# Remodelling a helical minibinder on a GIY-YIG nuclease family protein

The binder covers a surface of mixed character: a greasy strip flanked by basic and acidic side chains, with polar threonines between them. The target is a GIY-YIG nuclease family protein from Bradyrhizobium, and the binder is a 93-residue helical minibinder. Structures and outcomes alike were computed, not measured: the effect of each mutation was inferred from how a structure prediction model scored the interface.

Target sequence: MPPYHQRDLQRQSEVPGPLVYLISTDNPEFVKIGFTTRLEGRLKSLQTASHVEPTVHLTIPGTVSLERELHRRFEAARYNREWFRLTEEIKTFIAAEGRG

Starting binder sequence: SIEEDFDIKQEKAMDALRDGEKGEIEIDDIEDTILSAKDFREYLKRVFYILEAKGLLKDKKFRRRMKRYMRKIKKLIKRLRKILKKVKKAKAQ

In the starting model, binder helix 1 lay along target V64, with D5 hydrogen-bonding to T63 and S65 and K12 paired with E67 and E82. Binder helix 2 placed D32 between target K32 and R42, and D39 against T36 and T37. Each round changed the best design so far, called the parent.

## 1. S36T

Round 1 made the mutation S36T in binder helix 2. It was binding to the target that was assessed, and the variant was predicted to bind less strongly than the parent, which was retained. S36 had made only marginal contact with target F35. With T36, the model no longer settled on a reliable placement. Threonine adds just one methyl group, and the contacts do not explain why that should matter.

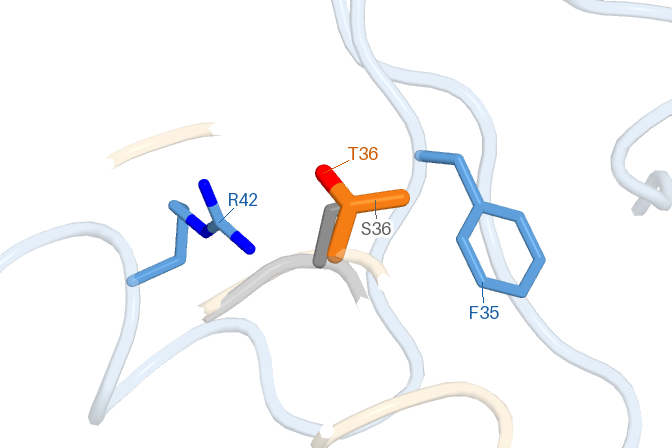
S36T, with the old side chain in gray, the new one in orange and target residues F35 and R42 in blue, laid onto the earlier design's pose. Only one of the repeated predictions is pictured each time, with dashes for its possible hydrogen bonds; only those that persist from model to model count as bonds in the text.

## 2. D5F

Round 2 replaced an acid near the start of binder helix 1 with an aromatic, D5F. Per the model, the mutation probably impaired recognition of the target, and it was dropped. D5 had hydrogen-bonded to target T63 and S65, including the S65 backbone, while touching V64. F5 had no dependable modelled position. Phenylalanine's side chain cannot form hydrogen bonds of this kind, which may account for the loss.

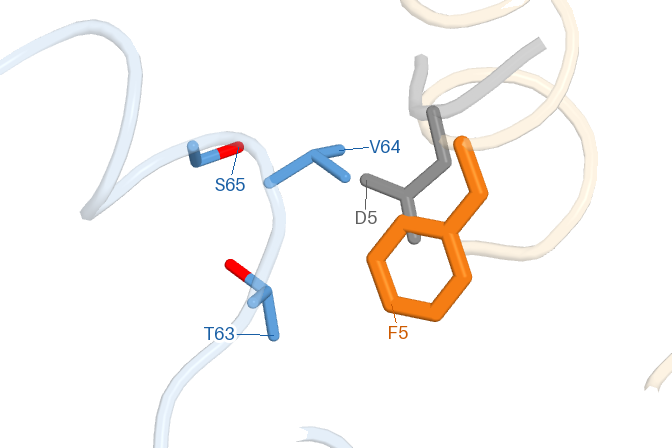
D5F beside target residues T63, V64 and S65.

## 3. I8V + L17I + S36T

Round 3 combined I8V and L17I in helix 1 with S36T in helix 2. The triple mutant was predicted to bind the target more avidly than the parent, and all three mutations were carried forward. I8 had packed against target V64 and R68; the smaller V8 kept only R68. Residue 17 touched nothing on the target before or after. T36 now hydrogen-bonded to target R42, and the binder shifted in its pose. Elsewhere, K9 gained a salt bridge with E67, L35 reached R42 and Y43 reached F35. These new contacts may underlie the gain, but it cannot be assigned to any one mutation, and S36T alone had not produced it.

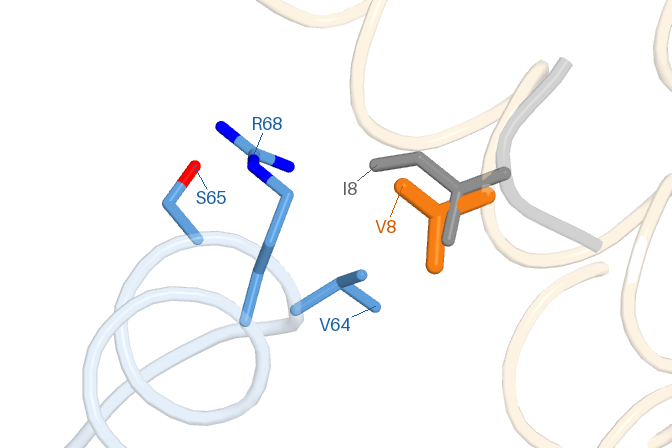
I8V beside target residues V64, S65 and R68.

## 4. I83V

Round 4 trimmed a side chain in binder helix 3, I83V. The mutation was predicted to render the binder neither more nor less potent at binding the target, and the parent stayed in place. Neither isoleucine nor valine touched the target at this position. Both are hydrophobic and similar in size, so a small effect is unsurprising.

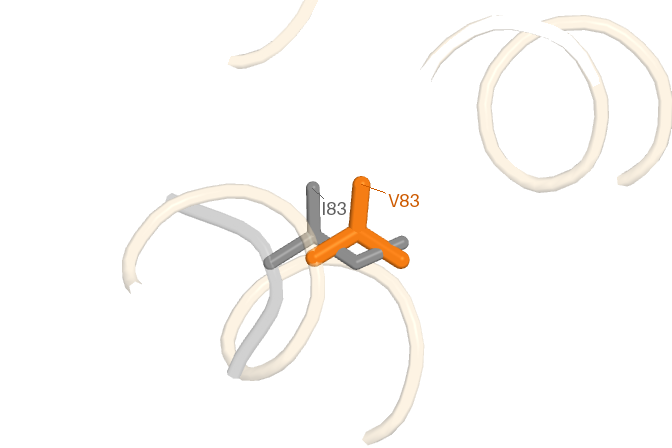
I83V, with no target residue close enough to be drawn.

## 5. E21F

Round 5 put an aromatic in place of an acid in binder helix 1, E21F. Binding to the target was again what was assessed, and the variant was predicted to bind far less strongly than the parent, so it was not kept. E21 had no steady contact with the target, and the model found no convincing pose for F21. The contacts therefore do not explain the large drop; a bulky hydrophobic side chain may have disturbed the binder itself.

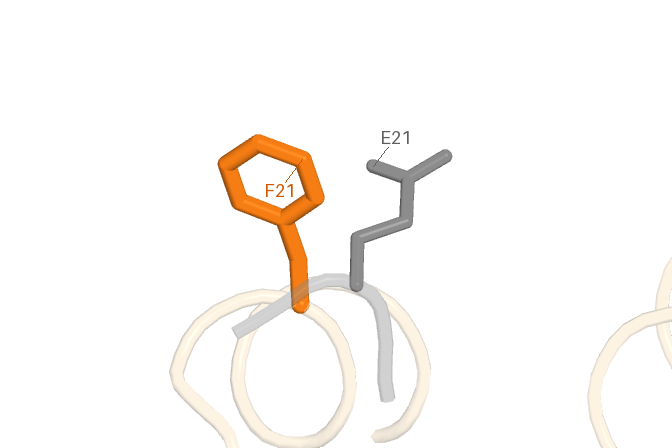
E21F laid onto the earlier design's pose, with no target residue close enough to be drawn.

## 6. D5Y + R46M + Y49H

Round 6 joined D5Y in helix 1 to R46M and Y49H in helix 2. Per the model, the combination probably impaired recognition of the target, and the parent was retained. D5 had touched V64, hydrogen-bonded to S65 and paired with R68. Y5 packed against all three but lost the salt bridge, as an uncharged side chain must. M46 exchanged contact with target Q12 for P18, while residue 49 made no steady contact in either form. The pose moved, and K9 lost V64, I25 lost R81 and D39 lost its hydrogen bond to T37. The loss of charge at position 5 may have contributed, but the three mutations were not separated.

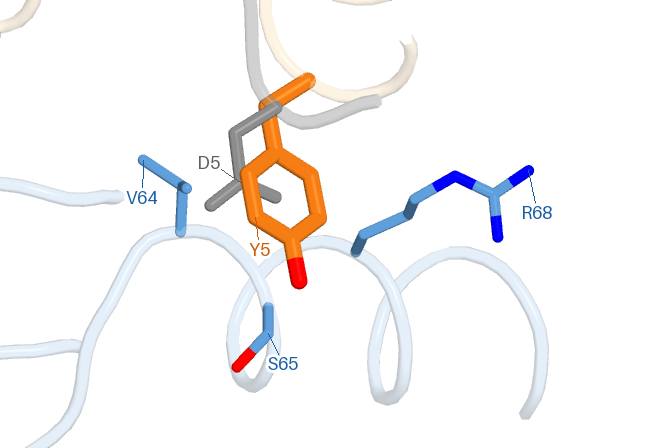
D5Y beside target residues V64, S65 and R68.

## 7. D32S

Round 7 replaced an acid in binder helix 2 with a small polar residue, D32S. The variant was predicted to bind the target far less avidly than the parent, and it was set aside. D32 had formed salt bridges with target K32 and R42, despite lying close to the like-charged E82. S32 had no trustworthy modelled placement. Serine carries no charge to pair with the two basic residues, a likely reason for the loss in this parent.

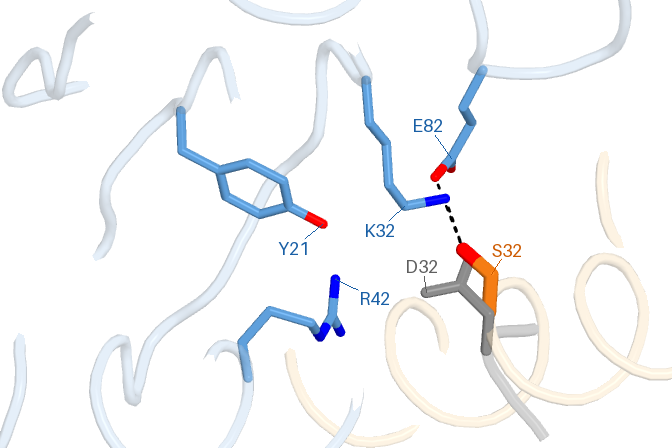
D32S beside target residues Y21, K32, R42 and E82.

## 8. E4Y

Round 8 introduced a tyrosine near the start of binder helix 1, E4Y. The mutation was predicted to render the binder less potent at binding the target, and it was not adopted. E4 had formed a salt bridge with target R68. Y4 lacks the negative charge needed for that pairing, which may explain the result, although the model gave no firm pose from which to judge any replacement contact.

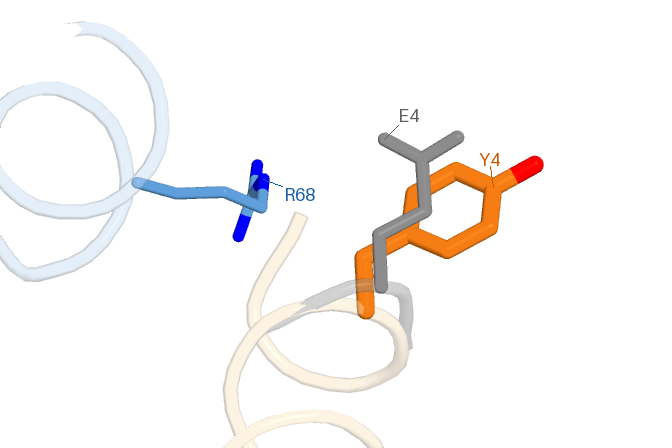
E4Y beside target residue R68.

## 9. D32S + Y49V + E52D

Round 9 combined D32S with Y49V and E52D, all in binder helix 2. In the assessment of binding to the target, the variant was predicted to bind far less strongly than the parent, which remained in place. D32 again gave up its salt bridges with K32 and R42, whereas Y49 and E52 had made no steady contact to lose. No new contact could be read with confidence. The missing charge at position 32 fits the result of D32S alone, though the other two mutations may also have contributed.

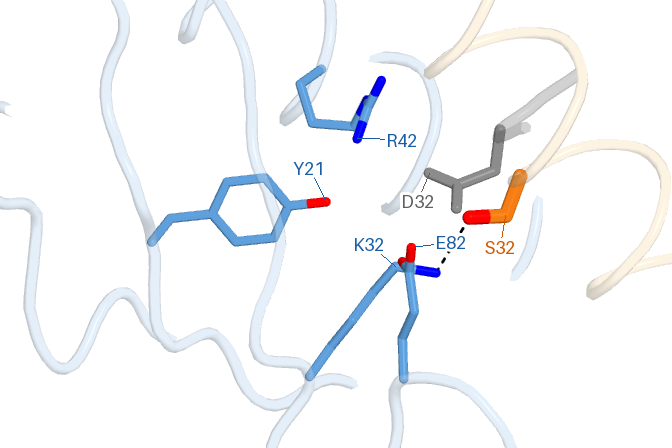
D32S beside target residues Y21, K32, R42 and E82.

## 10. D39N

Round 10 exchanged an acid in binder helix 2 for its amide counterpart, D39N. Per the model, the mutation probably impaired recognition of the target severely, and it was discarded. D39 had hydrogen-bonded to target T36 and T37 and packed against T36. N39 is almost the same size and still polar, yet the model could not place it reliably. The negative charge itself may therefore matter here.

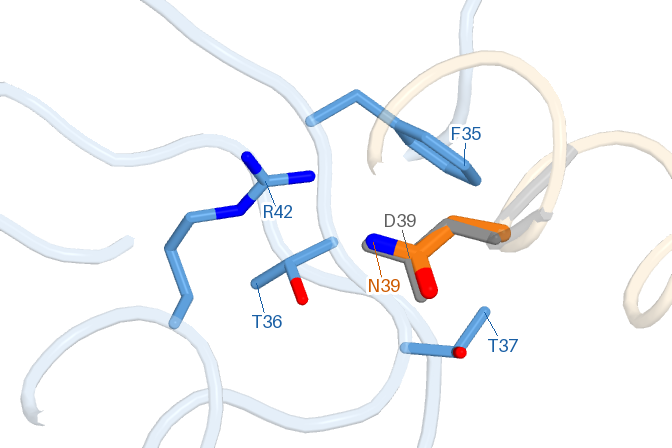
D39N laid onto the earlier design's pose, beside target residues F35, T36, T37 and R42.

## 11. D28E

Round 11 lengthened an acid in binder helix 2, D28E. The variant was predicted to bind the target about as avidly as the parent, which was kept. D28 had only grazed target A49, and E28 made no steady contact. V8 regained V64. The mutation preserved the charge and gave up little, consistent with the small effect.

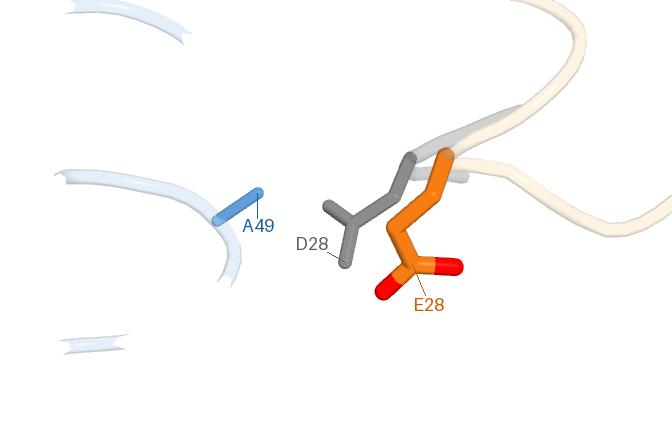
D28E beside target residue A49.

## 12. K9M

Round 12 replaced a lysine in binder helix 1 with methionine, K9M. The mutation was predicted to render the binder far more potent at binding the target, and it was carried forward into a new parent. K9 had packed against target V64 and paired with E67. M9 gave up the salt bridge but stayed on V64, where an uncharged, hydrophobic side chain is probably the better match. The pose shifted: D5 gained contact with T63, including a hydrogen bond, and V8 gained V64, while L35 lost R42 and Y43 lost F35.

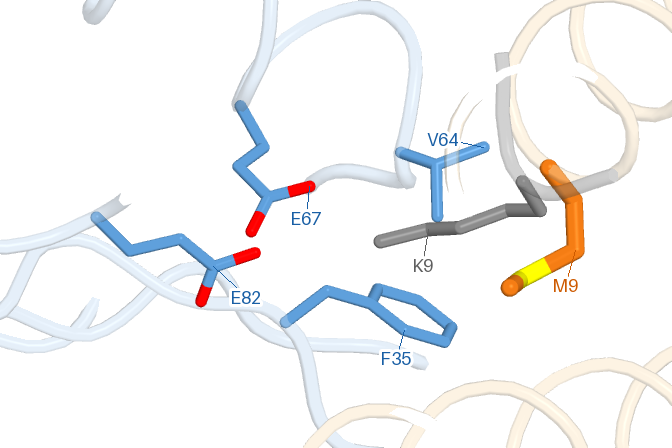
K9M beside target residues F35, V64, E67 and E82.

## 13. D32S + L56E + K72E

Round 13 returned to D32S, now in the M9 parent, with L56E in a loop and K72E in helix 3. Assessed for binding to the target, the variant was predicted to bind about as strongly as the parent, which was retained. S32 replaced the salt bridges to K32 and R42 with hydrogen bonds to K32 and E82. Residues 56 and 72 remained clear of the target. L35 regained R42, but D29 lost its salt bridge with R81 and T36 its hydrogen bond to R42. Serine's polar contacts may have offset part of the lost charge pairing.

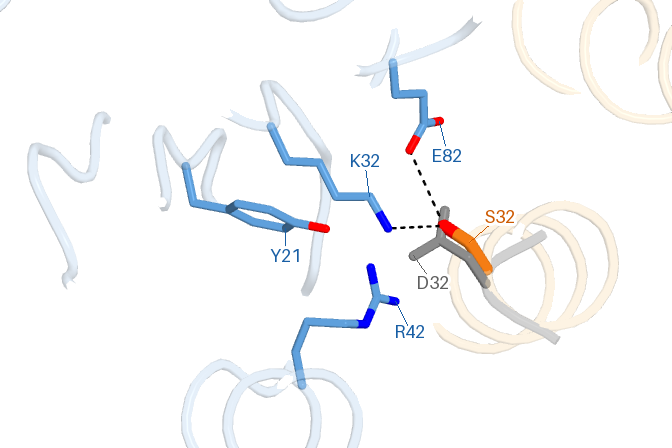
D32S beside target residues Y21, K32, R42 and E82.

## 14. D7F + M14L + F62K

Round 14 changed D7F and M14L in helix 1 and F62K in helix 3. Per the model, the combination probably left recognition of the target intact, and the parent was unchanged. None of the three positions touched the target before or after, which fits the small net effect.

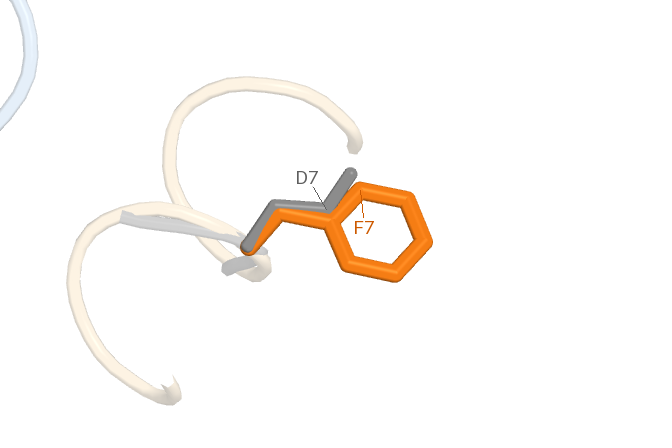
D7F, with no target residue close enough to be drawn.

## 15. I83V

Round 15 repeated I83V in the M9 parent. The variant was predicted to bind the target about as avidly as the parent, so it was not adopted. Residue 83 still had no target contact. The salt bridges from E4 to R68 and D29 to R81 disappeared from the model, yet the prediction barely moved; the contacts do not explain why.

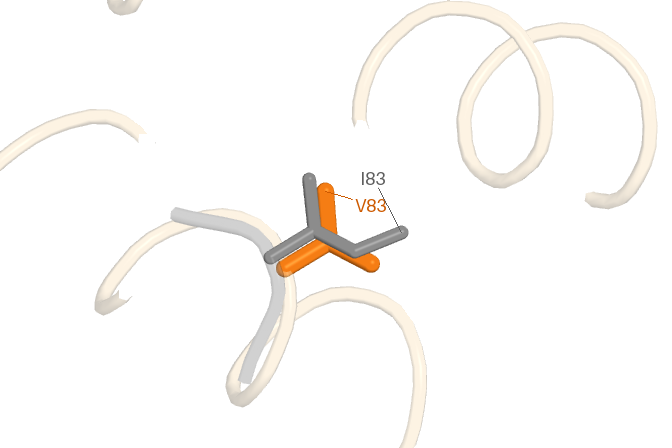
I83V, with no target residue close enough to be drawn.

## 16. D7F + D32S + E52D

Round 16 combined D7F in helix 1 with D32S and E52D in helix 2. Together they were predicted to render the binder neither more nor less potent at binding the target, and the parent was kept. S32 retained a hydrogen bond to K32 but lost the pairing with R42; residues 7 and 52 touched nothing. L35 gained R42 and T36 gained F35, while E4, D29 and T36 lost their polar links to R68, R81 and R42. The new contacts may have balanced the losses.

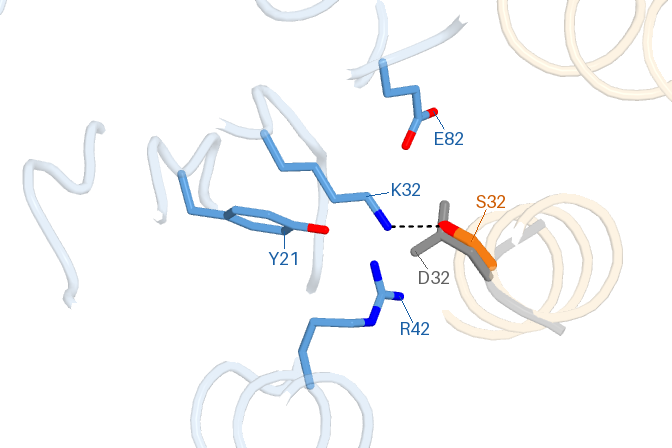
D32S beside target residues Y21, K32, R42 and E82.

## The final design

The best design was the Round 12 parent, carrying I8V, K9M, L17I and S36T. It was predicted to bind far more strongly than the starting binder, with a confidently modelled interface.

Final binder sequence: SIEEDFDVMQEKAMDAIRDGEKGEIEIDDIEDTILTAKDFREYLKRVFYILEAKGLLKDKKFRRRMKRYMRKIKKLIKRLRKILKKVKKAKAQ

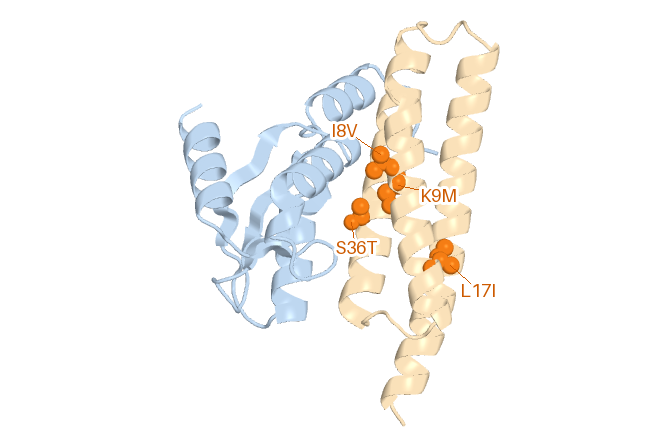
The whole final complex, with the target in pale blue, the binder in pale orange and the side chains that differ from the start as orange spheres.

## What this target wants from a binder

The predictions favor a hydrophobic side chain facing target V64. Methionine at binder position 9 gave the clearest single gain, even at the cost of a salt bridge. Valine at position 8 and threonine at 36 belong to the best design, but their separate contributions are unresolved, and threonine fared poorly when introduced alone into the starting binder.

Around that contact, the target's basic residues favor acids on the binder. E4 faces R68, and D19 and D29 face R81, although the last two were never mutated. D39 should remain an aspartate, since even asparagine was predicted to be much worse. D5 is also best kept: phenylalanine fared worse there, as did tyrosine in combination. D32 pairs with K32 and R42, but its importance depends on context. Serine was strongly unfavorable before K9M and tolerated after it, though only alongside other mutations.

The predictions advise against aromatics at positions 4 and 5, and also at 21, where the penalty was large despite the lack of target contact. Position 83 accepted valine in both parents, so changes there offer little leverage.